# Fitting an antibody Fv to an acyl carrier protein

The site on this acyl carrier protein from Exiguobacterium sp. is largely helical, with many carboxylates scattered among lysines and nonpolar side chains. A binder has to cover this mixed surface while compensating the charged groups for the water they lose. All structures and binding changes here are computational predictions, not experimental observations.

Target: MTKEQILVDVQEAVAEKLGKDVSEITAEKSFKDDLGADSLEVMEMVMDLEDKFDITIEDEDAEKLATVGDVVAYIETKL

Starting Fv: VH: QVQLVQSGAEVKKPGSSVKVSCKASGYDFTSHDISWVRQAPGQGLEYLGIIVPLFDAANYNEKFKGRVTITADKSTSTAYMELSSLRSEDTAVYYCAREDSEDPYTDEGFAVWGQGTMVTVSS VL: DVVMTQSPLSLPVTLGQPASISCRSSQSLLFRNGYDYLYWFQQRPGQSPRRLIYKASTLSSGVPDRFSGSGSGTDFTLKISRVEAEDVGVYYCMQSFKRNHTFGQGTKLEIK

A model of the two together, with the target as the first chain:
């Protein structure tokens, strides 16, 4: 999958979890600061993404993923 | 101006290794991946692999897995491609190119290429 | 791997006449967002590849509008409406649908 293709899937998962329109979910957006996610919502999104992409996201790596773009780039490394 | 500037031409003996550099400028180095492509004399283009600079993580064309290593140095905005156990058929021009971002409203993918590095493998 | 097949491999054309290059993929390049992940490149003698077309039909900035791309799924076409002397070179299609990108064999365009 390309980064753009991965973004499409990430956008859907994040939009569903946070109750937002997919158009609001852009690469530069911070989950907490821009999209208003709390720590539980972030944890749940990580689990949803692990299932969606059939990957494992280590807890220490998850702490480094502040923006949507960070998540896309990380998933790219696991596929 | 977005630029990729590669290291100079190299002449190598069979069985040795070569490391080609690709220095990026004019953008945030971690915002885009860097791909490596080669072209043997008189032949077509062949994809070698990609580096994700943010995580210094690479993915390789299966054909070259085990012989190719692609890395990034964020402090110098430079990507590297190393090919080991060189053979005469590895004689080629080696290119780096900038991949697209994840942004669907940009058109940046493969718009910027390095100038190419000629690697000649001869006994 | 996705196999990319170009035809013709050699294309002699008279100046001012149209040219057409076919590219076929062994699997669909169409993603569910509606885009085909296909590029066209031009490589002039002694130069790096130059991107002409991305996403099958979108013309790159600075590329003359006599170039156009069409097709979807597995069948794609690059057209030059009126060939000019500067168009001499080798043309490649490339798929970016899969992470392991693959190129067509190339089409050498020559003025006859």
């Amino acid at each position: 999958m390309t980064k753009e293709q991965i973004l499409v899937d990430v956008q859907e998962a994040v939009a569903e979890k946070l109750g937002k329109d997919v158009s609001e979910i852009t690469a530069e957006k911070s989950f907490k600061d821009d999209l208003g996610a709390d720590s539980l919502e972030v944890m749940e999104m990580v689990m949803d993404l692990e299932d969606k992409f059939d990957i494992t996201i280590e807890d220490e790596d998850a702490e480094k993923l502040a923006t949507v773009g960070d998540v896309v780039a990380y998933i790219e490394t696991k596929l | 101006q977005v630029q990729l500037v590669q290291s100079g031409a190299e002449v190598k003996k069979p069985g040795s290794s070569v490391k080609v550099s690709c220095k990026a400028s004019g953008y945030d180095f971690t915002s885009h991946d860097i791909s490596w492509v080669r072209q043997a004399p008189g032949q077509g283009l062949e994809y070698l692999g990609i580096i994700v600079p943010l995580f210094d993580a690479a993915n390789y064309n299966e054909k070259f897995k085990g012989r190719v290593t692609i890395t990034a140095d964020k402090s110098t905005s430079t990507a590297y491609m190393e090919l080991s156990s060189l053979r005469s058929e590895d004689t080629a021009v080696y290119y780096c190119a900038r991949e697209d971002s994840e942004d669907p409203y940009t058109d940046e993918g493969f718009a910027v290429w390095g100038q190419g590095t000629m690697v000649t493998v001869s006994s | 791997d996705v196999v990319m097949t170009q035809s013709p491999l050699s294309l002699p054309v008279t100046l001012g006449q149209p040219a057409s290059i076919s590219c076929r993929s062994s699997q669909s390049l169409l993603f569910r967002n509606g885009y085909d992940y296909l590029y066209w490149f031009q490589q002039r003698p002694g130069q790096s590849p130059r991107r002409l077309i991305y996403k099958a039909s979108t013309l790159s900035s600075g590329v003359p509008d006599r170039f156009s791309g069409s097709g979807s799924g597995t069948d794609f076409t690059l057209k030059i409406s009126r060939v000019e002397a500067e168009d001499v070179g080798v043309y490649y299609c490339m798929q970016s649908f899969k992470r392991n990108h693959t190129f067509g064999q190339g089409t050498k365009l020559e003025i006859k």

HC and LC mark the binder's heavy and light chains. Numbering is sequential along each chain rather than by an antibody scheme.

## The acidic helices and the loops facing them

The first mutant pairs HC P104R with LC R32N. HC Pro104 rests against target Glu4, and LC Arg32 forms salt bridges with target Asp9 and Glu12. It ranks lower, so the starting design remains the current lead. No reliable pose emerges, and either lost bridges or lost proline rigidity could be responsible.

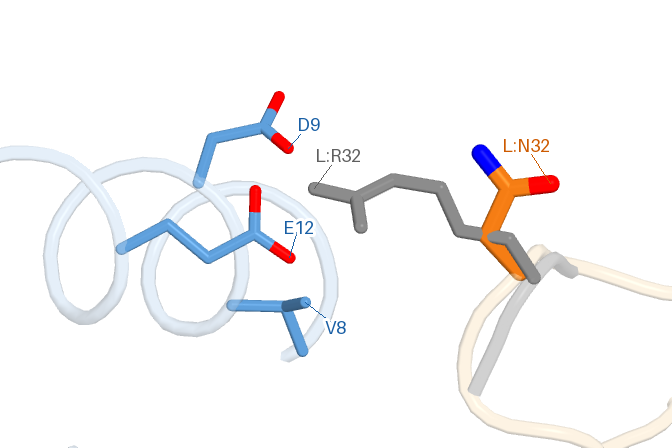
LC R32N is overlaid on the earlier pose, with the old side chain gray, the new one orange, and target Val8, Asp9 and Glu12 blue. These views use one predicted model apiece and draw its polar contacts as dashes; some don't hold up in repeat predictions, and the text doesn't count them.

HC L54K comes with LC R32K. HC Leu54 grazes target Asp70 and Ala73, while LC Arg32 holds its salt bridges. The pair is predicted to boost binding and becomes the current lead. LC Lys32 keeps the bridges, HC Lys54 adds one to target Asp70, and CDR-H3 contacts shift. The added charge pair is a plausible cause, though neither swap is tested alone.

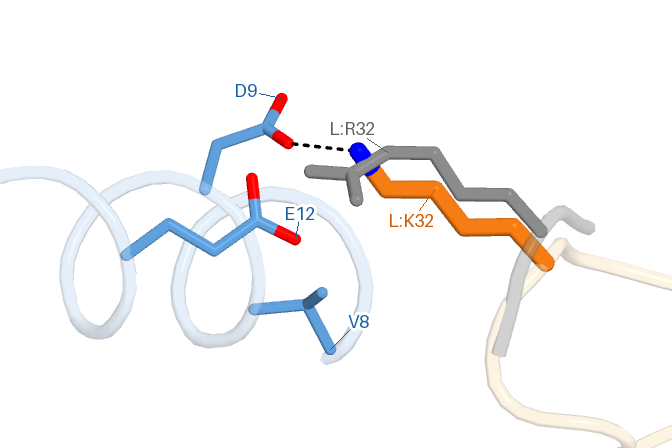
LC R32K is shown with target Val8, Asp9 and Glu12.

LC S96G and LC F97L replace residues that brush target Thr2, with the phenylalanine also reaching target Gln5. The modelled interaction gets weaker, and both swaps are dropped. The pose is too uncertain to interpret, though glycine may loosen CDR-L3.

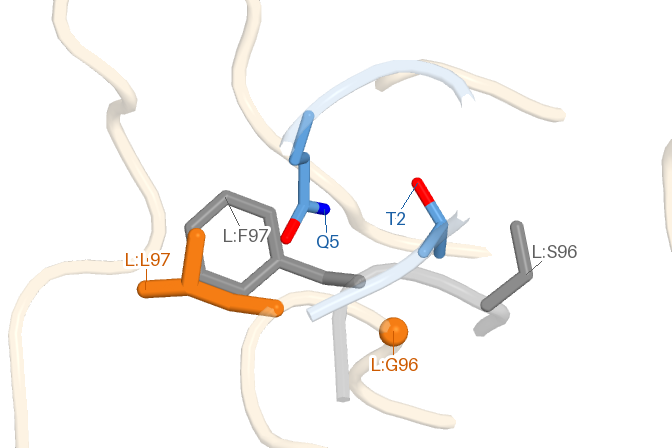
LC S96G and F97L appear beside target Thr2 and Gln5.

Next are HC D100G and LC S96A. HC Asp100 hydrogen-bonds through its backbone to target Lys3, and LC Ser96 skims target Thr2. The ranking is essentially unchanged, so the current lead stays. HC Gly100 has no lasting contact, LC Ala96 remains peripheral, and HC Tyr105 settles against target Lys3 and Ala27. Gains and losses across CDR-H3 may cancel.

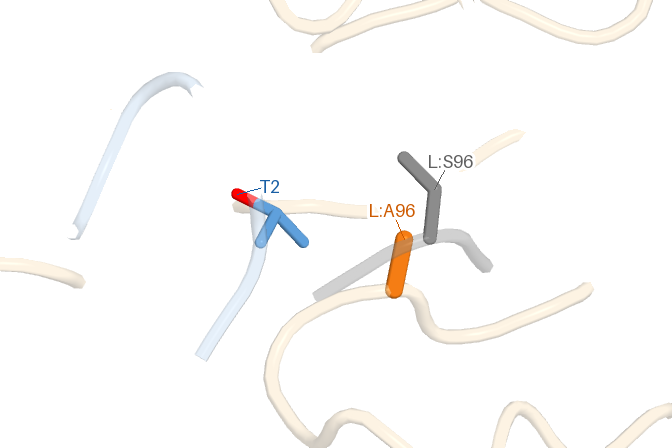
LC S96A is drawn with target Thr2.

HC K54Y replaces the partner of target Asp70, while LC Y35R replaces a tyrosine just within reach of target Glu4. This mutant is far inferior by the score and is set aside. It has no dependable pose. Tyrosine cannot keep the salt bridge, which may matter, but the arginine could share the blame.

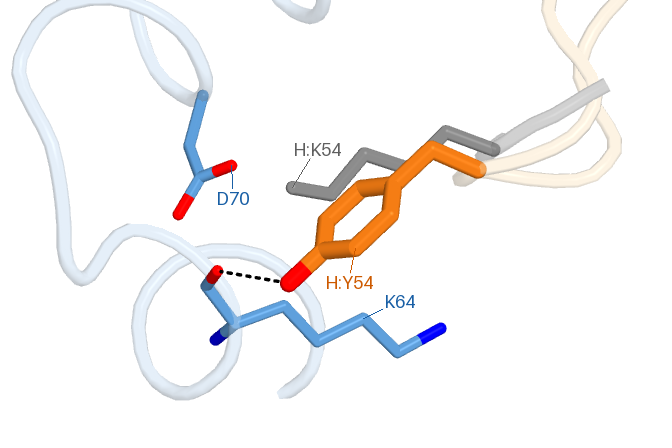
HC K54Y is shown with target Lys64 and Asp70.

## The heavy-chain loops

HC D100W alone changes the residue whose backbone bonds to target Lys3. The swap is expected to hurt and is not kept. Its placement is unresolved, but because glycine seems tolerated here, excess bulk is a likelier cause than lost charge.

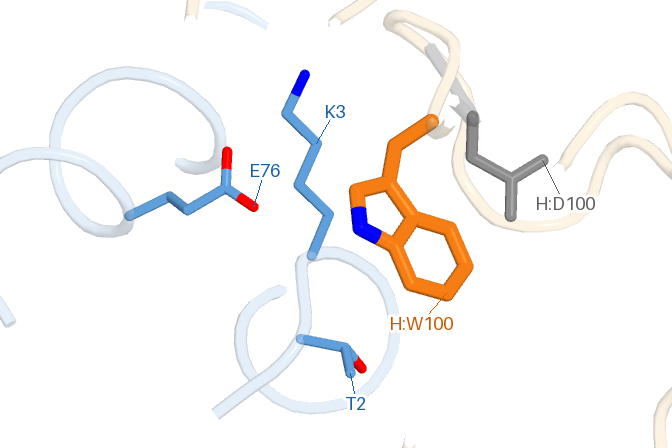
HC D100W appears with target Thr2, Lys3 and Glu76.

HC E108T replaces a glutamate with no persistent target contact. The mutant ranks higher and takes over as the current lead. HC Thr108 lies against target Thr2, HC Asp100 now forms a salt bridge with target Lys3, and HC Tyr105 meets target Lys3 and Ala27. Both the repacking and the removal of negative charge near an acidic surface may contribute.

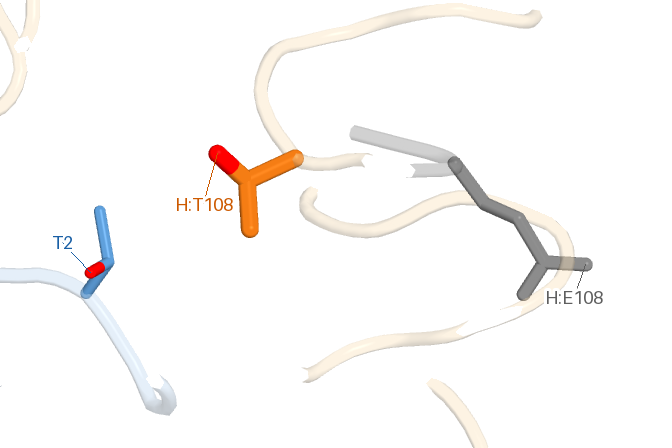
HC E108T is shown by target Thr2, with the earlier binder overlaid on the new pose.

HC F55M alters a ring that covers target Leu65, Asp70, Ala73, Tyr74 and Thr77. The modelled interaction gets stronger, and the swap is carried forward. Methionine touches the same residues, and HC Val52 gains contact with target Ala73. A flexible nonpolar chain may follow this patch more closely than a rigid ring.

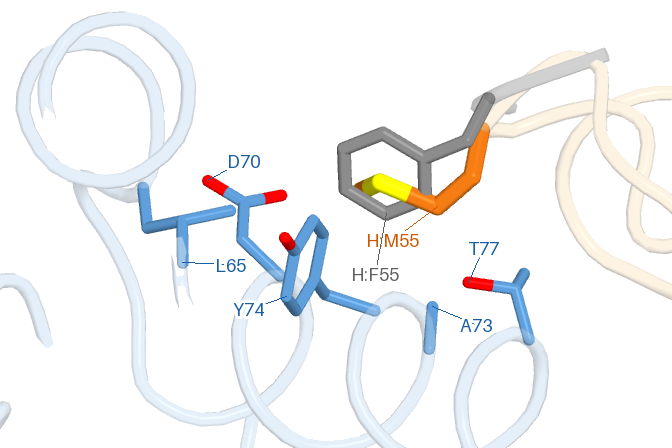
HC F55M is drawn among target Leu65, Asp70, Ala73, Tyr74 and Thr77.

HC D107Y replaces an aspartate that makes no stable contact. It is predicted to diminish binding, leaving the current lead in place. The tyrosine meets target Thr2 and Glu4, with a backbone hydrogen bond to the latter, but HC Val52, Met55 and Thr108 each lose packing. The new contacts seem to cost more than they return.

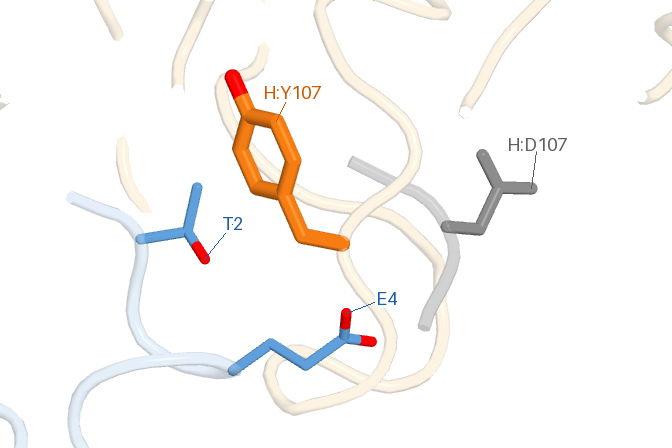
HC D107Y appears by target Thr2 and Glu4, with the earlier binder superimposed on the new pose.

## Charged and nonpolar contacts across both chains

HC D33K accompanies LC K55R. HC Asp33 pairs with target Lys3 while lying near target Glu76, and LC Lys55 pairs with target Glu4. The mutant ranks far lower and is discarded. With no trustworthy pose, repulsion between HC Lys33 and target Lys3 is only a suspicion, and the arginine's effect is unknown.

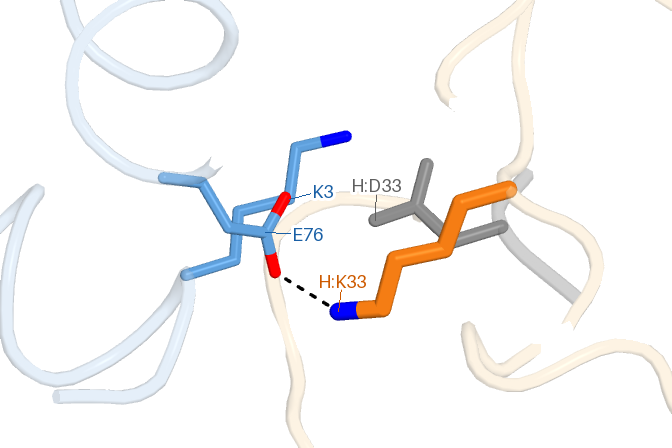
HC D33K is shown with target Lys3 and Glu76.

In HC T108D with LC F31H, the outgoing threonine touches target Thr2 and the phenylalanine leans on target Gln5 and Val8. The combination is inferior by the score and is not adopted. LC His31 keeps those neighbours, but HC Asp108 loses contact and HC Tyr105 leaves target Lys3, Leu7 and Ala27. Together with the earlier glutamate, this suggests that an acid suits HC position 108 poorly.

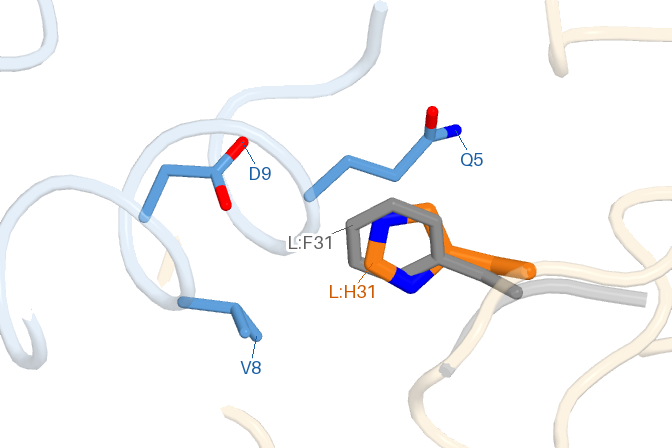
LC F31H appears with target Gln5, Val8 and Asp9.

HC I50R and HC T106R change residues that lightly touch target Glu76 and Glu4, respectively. The modelled interaction gets much weaker, so the current lead stands. HC Arg50 does form a salt bridge with target Glu76, while HC Arg106 stays marginal. However, HC Val52 and Met55 lose some packing, and HC Asn59 loses its hydrogen bond to the backbone of target Leu79. Accommodating the long side chains may displace CDR-H2.

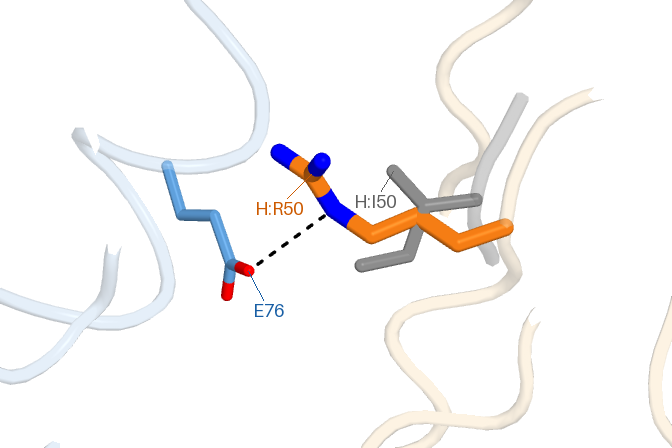
HC I50R is drawn beside target Glu76.

HC V52Y is combined with LC K32I. HC Val52 sits against target Ala73, Glu76 and Thr77, while LC Lys32 touches target Val8 and bridges to target Asp9 and Glu12, near target Lys52. The swaps are expected to hurt badly and are dropped. LC Ile32 retains only target Val8, HC Tyr52 misses target Ala73, and HC Lys54 and Met55 lose packing. Lost charge pairing and crowding in CDR-H2 are both plausible causes.

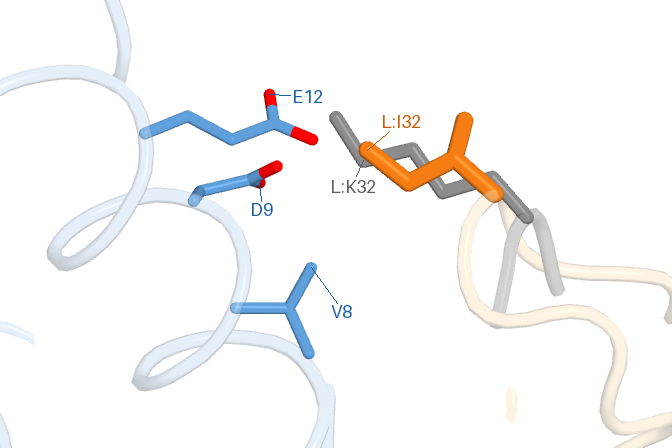
LC K32I is shown with target Val8, Asp9 and Glu12.

## CDR-L3 and the target's termini

HC S101L joins LC R99M. HC Ser101 has no regular target partner, while LC Arg99 rests on target Leu79 and hydrogen-bonds to its backbone. Superior by the score, this mutant becomes the current lead. LC Met99 nestles among target Met1, Glu76 and Leu79, and HC Pro104 gains contact with target Lys3. Broader packing at the termini may outweigh the lost hydrogen bond, though HC Leu101, still without a partner, could act through loop shape.

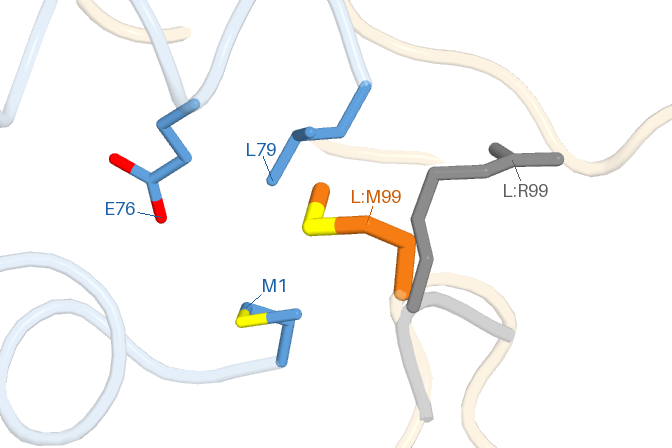
LC R99M appears among target Met1, Glu76 and Leu79.

LC F97N changes a residue whose backbone now hydrogen-bonds to target Met1 and Gln5. Predicted binding stays about level, and the phenylalanine is retained. LC Asn97 bonds to target Gln5 but not Met1, which LC Phe31 now touches. The exchange seems roughly even.

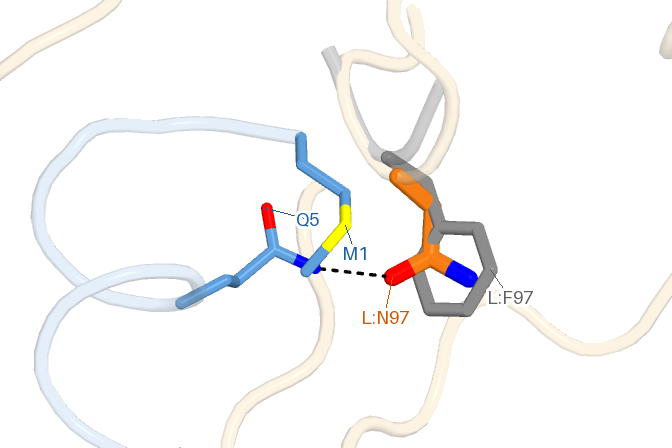
LC F97N is drawn with target Met1 and Gln5.

## The whole interface

The best design carries HC L54K, F55M, S101L and E108T with LC R32K and R99M, and it ranks far higher than the start.

Final Fv: VH: QVQLVQSGAEVKKPGSSVKVSCKASGYDFTSHDISWVRQAPGQGLEYLGIIVPKMDAANYNEKFKGRVTITADKSTSTAYMELSSLRSEDTAVYYCAREDLEDPYTDTGFAVWGQGTMVTVSS VL: DVVMTQSPLSLPVTLGQPASISCRSSQSLLFKNGYDYLYWFQQRPGQSPRRLIYKASTLSSGVPDRFSGSGSGTDFTLKISRVEAEDVGVYYCMQSFKMNHTFGQGTKLEIK

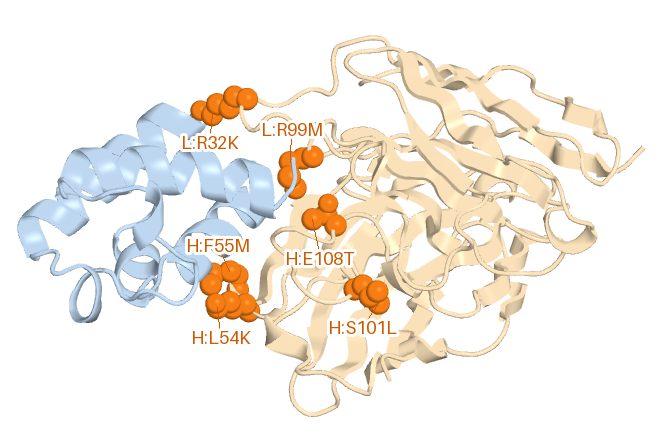
The final complex shows the target in pale blue and the binder in pale orange, with side chains changed from the start as orange spheres.

The predictions favor precisely placed complementary charges: LC Lys32 for target Asp9 and Glu12, HC Lys54 for target Asp70, LC Lys55 for target Glu4, and HC Asp33 for target Lys3. That evidence comes from paired swaps, as does the case for nonpolar LC Met99 at the target's termini. Single swaps support flexible, nonpolar HC Met55 on the patch around target Ala73, and small, neutral HC Thr108 beside target Thr2. Aromatic HC Tyr105, LC Phe31 and LC Tyr37 supply further packing, and the CDR-L3 backbone holds target Met1.

The predictions disfavor large aromatics at HC positions 100 and 107, an acid at HC 108 and, less certainly, bulk at HC 50 and 52 or the removal of established salt bridges. Even a new salt bridge or hydrogen bond is not expected to help if it comes at the cost of the surrounding packing.